Recognizing a patch of strands and loops on a putative aminotransferase

An exposed patch of aromatic and aliphatic side chains, bordered by charged residues and glycine-rich loops, poses a mixed chemical problem. A partner must cover the nonpolar surface while accommodating the polar groups it displaces water from. Here the patch belonged to a putative aspartate aminotransferase from Pseudomonadaceae, and the partner was a helical minibinder of 71 residues. Every structure and binding outcome below was computed, not measured.

The target sequence was: MGFLAEQVAAYRQRRDVLVAALGQVAGLEVLVPQGGFFVFVRCAGLLGRYRPDGQRVNSDADVVAWLLESGVAGVAGSAYGLSPWFRLSIATATDTVREAGRRIARACAQLHSGETT

The binder started as: SSLRAFVAGLTIDELRAFLNAIRHRFKSEEDLERMVREMIRVFRELNGGEGDEELDEELEEMYDEVIRRFQ

Co-folded model of the target and the binder:
Amino acid sequence: MGFLAEQVAAYRQRRDVLVAALGQVAGLEVLVPQGGFFVFVRCAGLLGRYRPDGQRVNSDADVVAWLLESGVAGVAGSAYGLSPWFRLSIATATDTVREAGRRIARACAQLHSGETT
Amino acid sequence: SSLRAFVAGLTIDELRAFLNAIRHRFKSEEDLERMVREMIRVFRELNGGEGDEELDEELEEMYDEVIRRFQ
């Protein structure tokens, strides 16, 4: 029926919106499973950078903590040999996913490769 | 920060995709086997427990796929 096709298209749109936003972020690699409600993100390219407050980012857990300060919730894979990976949900409204993408891009752009005074 | 939080809500296809993506980052087959078994154990607890023959077959196939391609 048309209802089911509309629901599938809506989930696909949410996935594509988030993946497109993440693909524009230097330092992230996105793994998109063929099905499901999550994407996996490798953040090795962000490690070693510094937050505006001078704290160094050393792990996927540090990245997840930083994104949370910008209003984006993820689940880090660290402490069990899965660093530097985390996951993000696409099981939310399209506008929420689009805003998350903008916040992720802004938060990552604030991470600098060198220490400042 | 827990493995259960990371695995919770994943489909078997998502788990398979993730394990295939990370397998080459392990130093040894033994380390990979230990991680894959732990993730399978947690996945089974969250999605059906022991005794689900179809789930067990899918997880075994995934295990073989991930481990066989390690080398």

The first design introduced A5E/F6W into helix 1 of the starting binder, which had no reliable pose and so no contacts to assign. The pair was predicted to help binding and became the running best. Glu5 lay against the target's Val75. Trp6 settled among the target's Phe40, Val75, Ala76, Gly77, Leu82, Trp85, Phe86 and Arg87, with a backbone hydrogen bond to the last. The broad indole plausibly anchored the binder, although the two mutations were not separated.

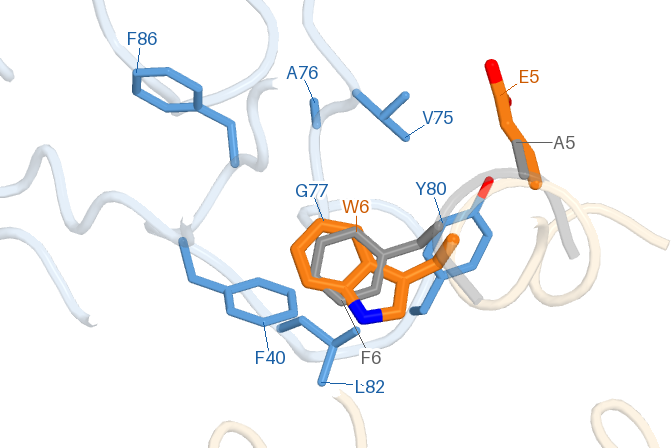
A5E/F6W near the target's Phe40, Val75, Tyr80 and Leu82, with old side chains gray, new ones orange and target residues blue. Only one of the repeated predictions is pictured each time, with dashes for its possible hydrogen bonds; the text counts only contacts that most of the models share.

L3Y replaced a leucine that rested on the target's Tyr80. The model estimated that binding was greatly diminished, and the running best stood. The variant had no dependable pose, perhaps because a rigid phenol could not fit where the smaller leucine had.

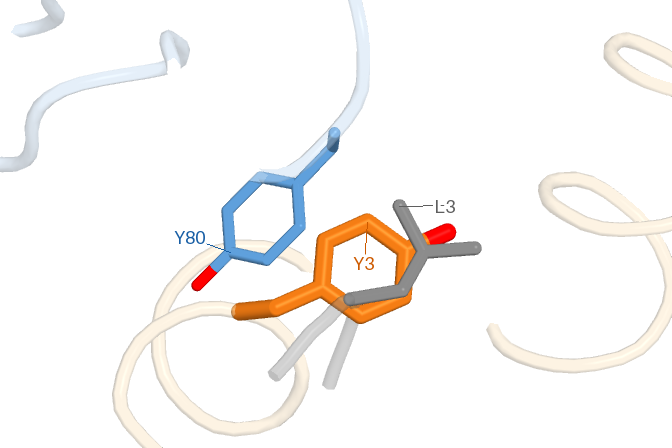
L3Y beside the target's Tyr80, with the variant laid onto the earlier pose.

R25D/M35R changed an arginine in helix 2 that sat near the target's Arg42, and a methionine in helix 3 that touched its Tyr80. The computed outcome was an improvement, and both were kept. Asp25 formed a salt bridge with the target's Arg42, touched Pro84 and hydrogen-bonded to Trp85. Arg35 bonded to the backbone of the target's Tyr80 and lay on Leu82, while the binder's Glu14 gained hydrogen bonds to the backbone of the target's Gln34 and Gly35. Turning repulsion into attraction probably helped, though Arg35 may have shared the credit.

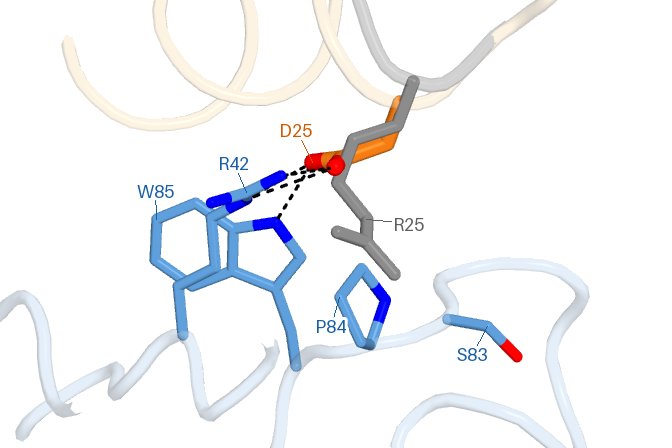
R25D near the target's Arg42, Pro84 and Trp85, with the old binder laid onto the new pose.

Next came H24R, at a histidine with no lasting target contact. It was predicted to strengthen binding and was carried forward. Arg24 formed a salt bridge with the target's Glu29 and lay against its Arg42. The new ion pair apparently outweighed the nearby like charge, which the binder's Asp25 may have softened.

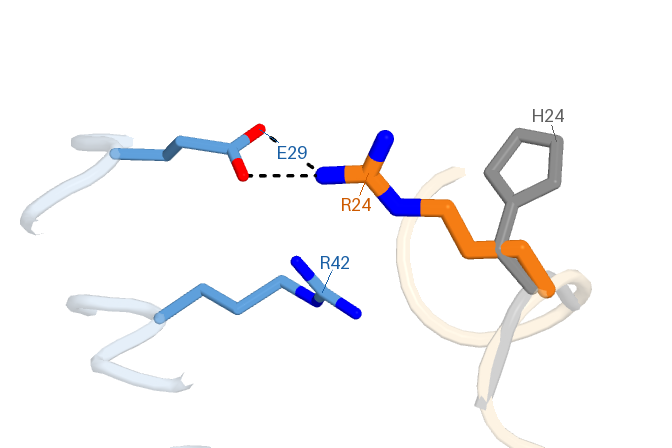
H24R with the target's Glu29 and Arg42.

D25N altered the aspartate that engaged the target's Arg42, Pro84 and Trp85. Modelled binding fell sharply, and the mutation was dropped. Asn25 made only a hydrogen bond to the backbone of the target's Ser83, and the binder's Glu14 shifted along its target loop. Since asparagine has nearly the shape of aspartate, the missing charge was the likely cause.

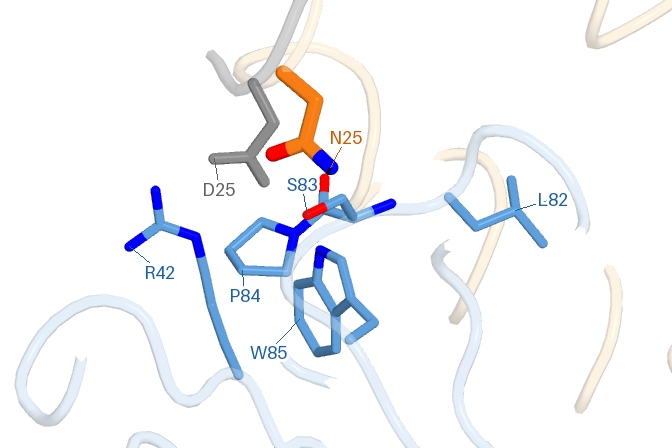
D25N near the target's Arg42, Ser83, Pro84 and Trp85.

W6V exchanged the tryptophan lying among the target's Phe40, Tyr80, Leu82, Trp85 and their neighbors. The predicted result was a loss, so tryptophan stayed. Val6 reached only the target's Phe40 and Tyr80, and the binder's Met39 lost touch with the target's Leu82. Valine was presumably too small to fill the space.

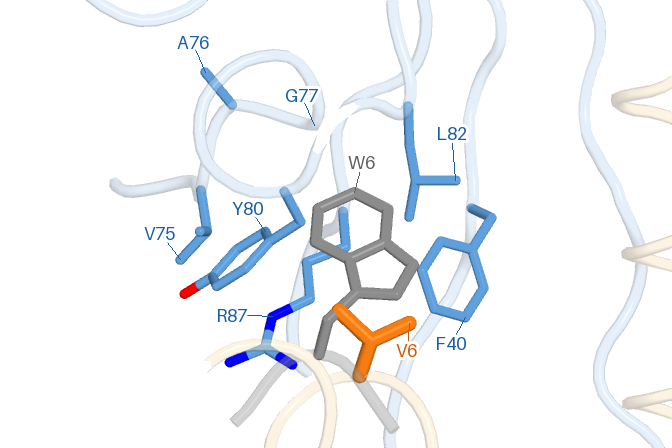
W6V among the target's Phe40, Val75, Tyr80 and Leu82.

E14K/D25Y changed two acids in helix 2. Glu14 had touched the target's Pro33 and Gln34 and bonded to the backbone from Gln34 to Gly36, while Asp25 had paired with the target's Arg42. The combination was predicted to hurt binding severely and was discarded. No convincing pose remained. Lysine cannot accept hydrogen bonds as a carboxylate does, and tyrosine has no charge to offer an arginine, so either could have been responsible.

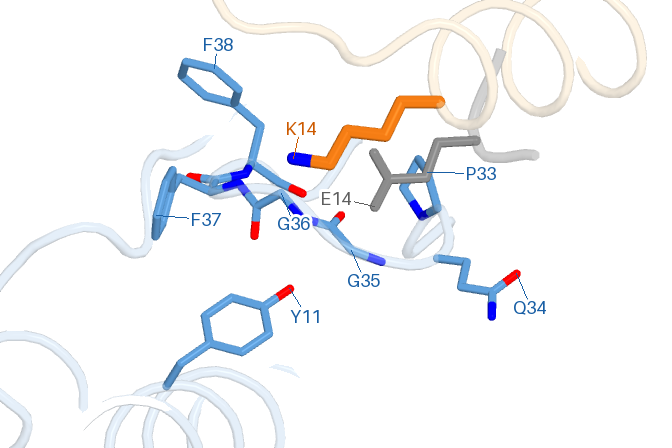
E14K beside the target's loop from Pro33 to Phe38.

D25P/F26M again replaced the partner of the target's Arg42, along with a loop phenylalanine that grazed its Gly81. The model estimated weaker binding, and neither mutation was kept. Pro25 made no persistent contact, and Met26 remained as marginal as its predecessor. Loss of the salt bridge was the simplest explanation, though proline may also have disturbed the helix end.

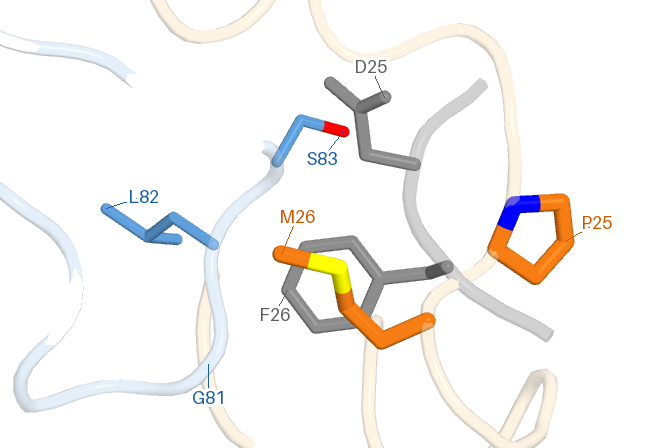
D25P/F26M near the target's Gly81, Leu82 and Ser83, with the old binder laid onto the new pose.

E14W, made alone, replaced the glutamate bonded to the target's Gln34–Gly36 backbone. The computed outcome was a loss, leaving the running best unchanged. Trp14 lay on the target's Leu31, Pro33 and Phe40 but made none of those bonds, and the binder's Trp6 parted from the target's Trp85. Nonpolar contact seemed a poor substitute for a carboxylate suited to backbone NH groups.

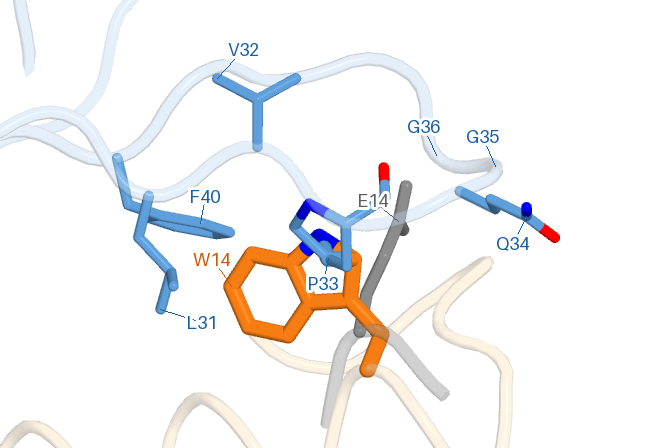
E14W with the target's Leu31, Phe40 and the Pro33–Gly36 loop.

M39K changed a helix 3 methionine that leaned on the target's Leu82. It was predicted to damage binding badly and was set aside. The variant could not be placed with confidence. Burying a charge against leucine would be costly, and the binder's own core may also have suffered.

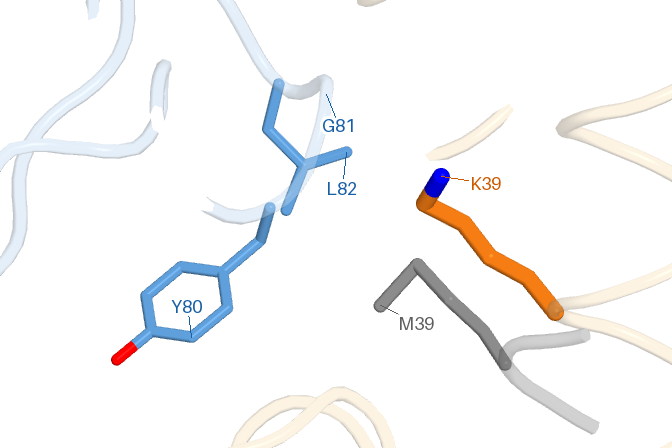
M39K near the target's Tyr80, Gly81 and Leu82.

D13S/A17W altered two helix 2 residues that only brushed the target's Gln34 and Leu31, respectively. Estimated binding declined, and the pair was not retained. Ser13 held no contact. Trp17 did lie on the target's Leu31, but the binder's Ala21 lost that residue and its Glu14 no longer rested on the target's Gln34. The large ring may have propped the helix away, although its effect was not isolated.

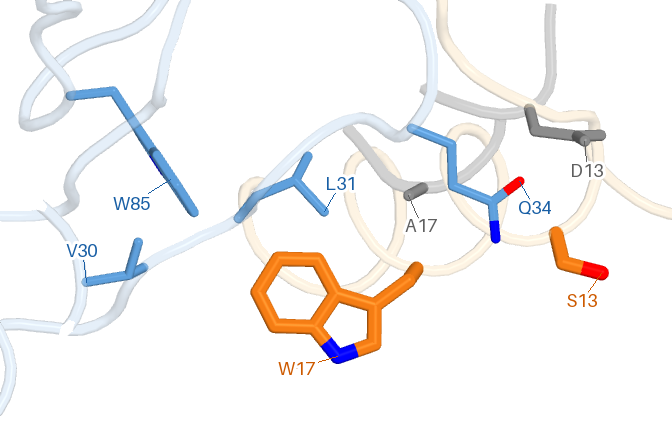
D13S/A17W near the target's Leu31, Gln34 and Trp85.

L3V/R24L changed the leucine on the target's Tyr80 and the arginine paired with its Glu29. The predicted outcome was a large loss, and both original residues stayed. Val3 scarcely reached the target's Tyr80, Leu24 found no steady partner, and the binder's Leu10 and Glu14 shifted. Each mutation weakened or removed a contact, so the cost could not be apportioned.

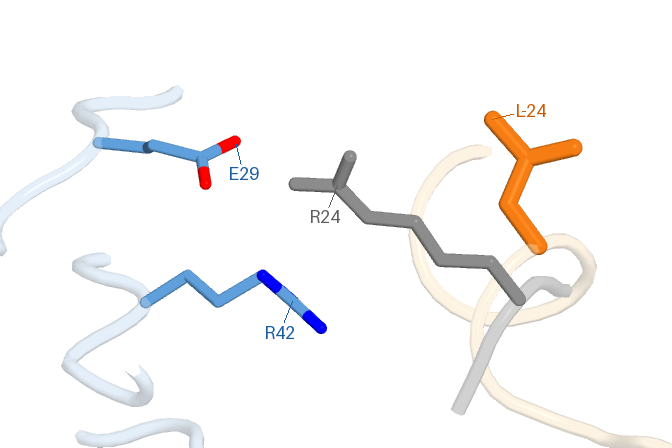
R24L with the target's Glu29 and Arg42.

Then came I22Y, at a helix 2 isoleucine touching the target's Trp85. It was predicted to hurt binding and was dropped. Tyr22 lay on the target's Leu82 instead, suggesting that the longer ring could not occupy the isoleucine's place beside the indole.

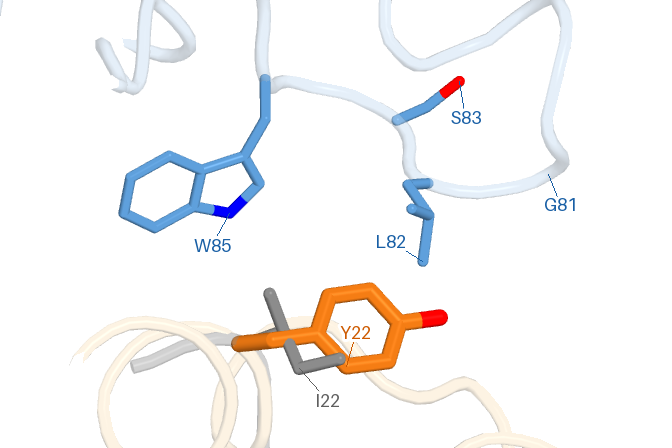
I22Y near the target's Leu82 and Trp85.

S2N/A8K/D31A involved peripheral positions. Ser2 and Ala8 skimmed the target's Tyr80 and Phe38, respectively, and Asp31 had no regular contact. The model estimated improved binding, and all three entered the running best. The new residues were just as peripheral, so contacts did not explain the gain.

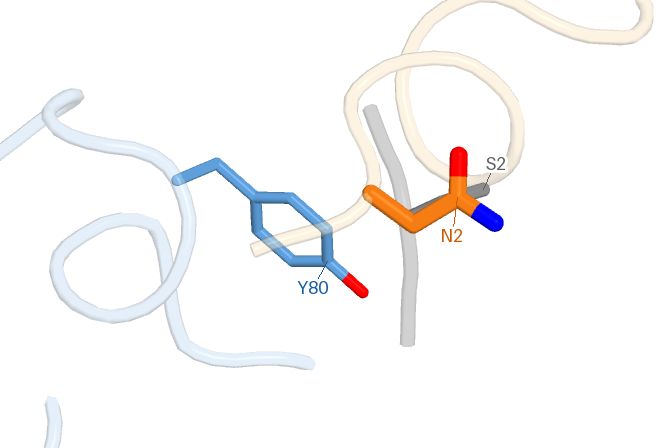
S2N beside the target's Tyr80.

W6F restored the starting residue in place of the tryptophan spanning the target's Phe40, Tyr80, Leu82, Trp85, Phe86 and adjacent residues. The computed outcome was a loss, and Trp6 remained. Phe6 kept most contacts but no longer reached the target's Trp85 or Phe86. Together with the valine result, this suggested that the site favored the full reach of an indole.

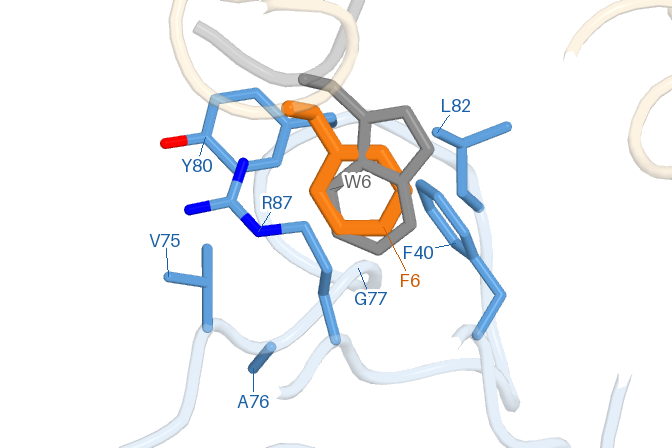
W6F among the target's Phe40, Val75, Tyr80 and Leu82.

L10M changed a loop leucine resting on the target's Phe40. It was predicted to help binding and was adopted. Met10 kept that contact, and the binder's Thr11 now touched the target's Gly35. The flexible, unbranched side chain may have let the loop settle closer.

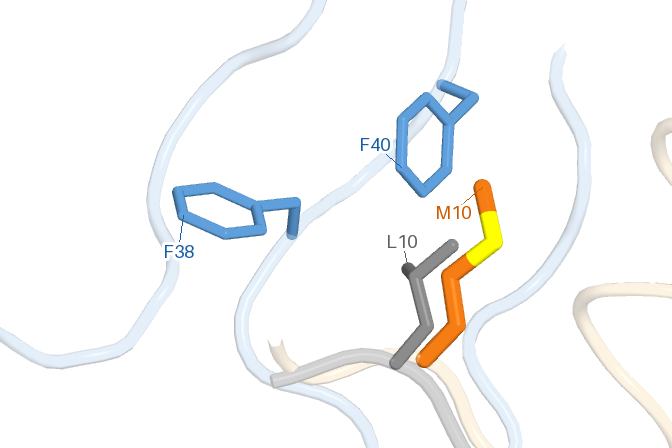
L10M with the target's Phe38 and Phe40.

L3I replaced the leucine on the target's Tyr80 with its isomer. Estimated binding was about the same, so leucine stayed. Ile3 touched the target's Leu82 instead, and the binder's Arg35 lost its contacts with the target's Gly81. An aliphatic group of this size appeared acceptable in either shape.

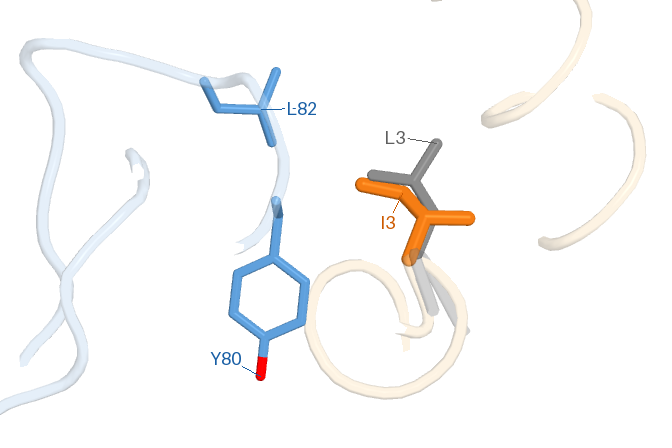
L3I with the target's Tyr80 and Leu82.

The best design overall carried S2N/A5E/F6W/A8K/L10M/H24R/R25D/D31A/M35R. It had a confidently modelled interface and was predicted to bind far better than the start.

Its sequence was: SNLREWVKGMTIDELRAFLNAIRRDFKSEEALERRVREMIRVFRELNGGEGDEELDEELEEMYDEVIRRFQ

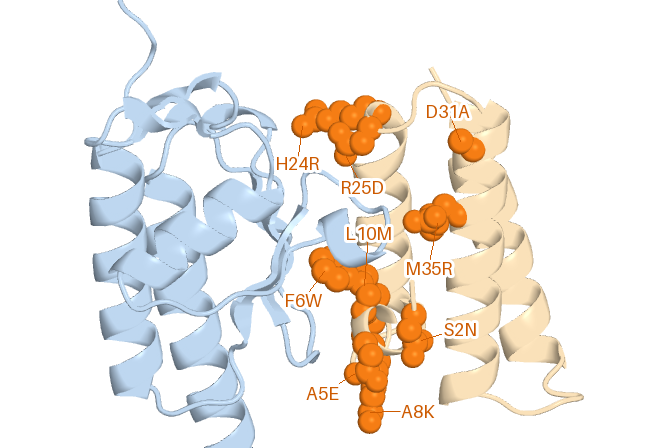
The final complex, with the target pale blue, the binder pale orange and side chains differing from the start as orange spheres.

The predictions favored a nonpolar center built on tryptophan at binder position 6, over smaller side chains. Around it they favored leucine or isoleucine at 3, methionine at 10 against the target's Phe40, isoleucine at 22 against its Trp85 and methionine at 39 against its Leu82. The binder's Phe18 and Ala21 also covered the target's Leu31 and Trp85, and its Glu5 and Arg35 touched the Tyr80 region, but none was tested alone.

At the rim, the predictions favored matched polar groups: glutamate at binder position 14 for the target's Gln34–Gly36 backbone, arginine at 24 for its Glu29, and aspartate at 25 for its Arg42. They disfavored giving up either acid, placing lysine at 39, and putting tyrosine at 3 or 22. Tryptophan at 17 was also suspect, though it was tried only alongside another mutation.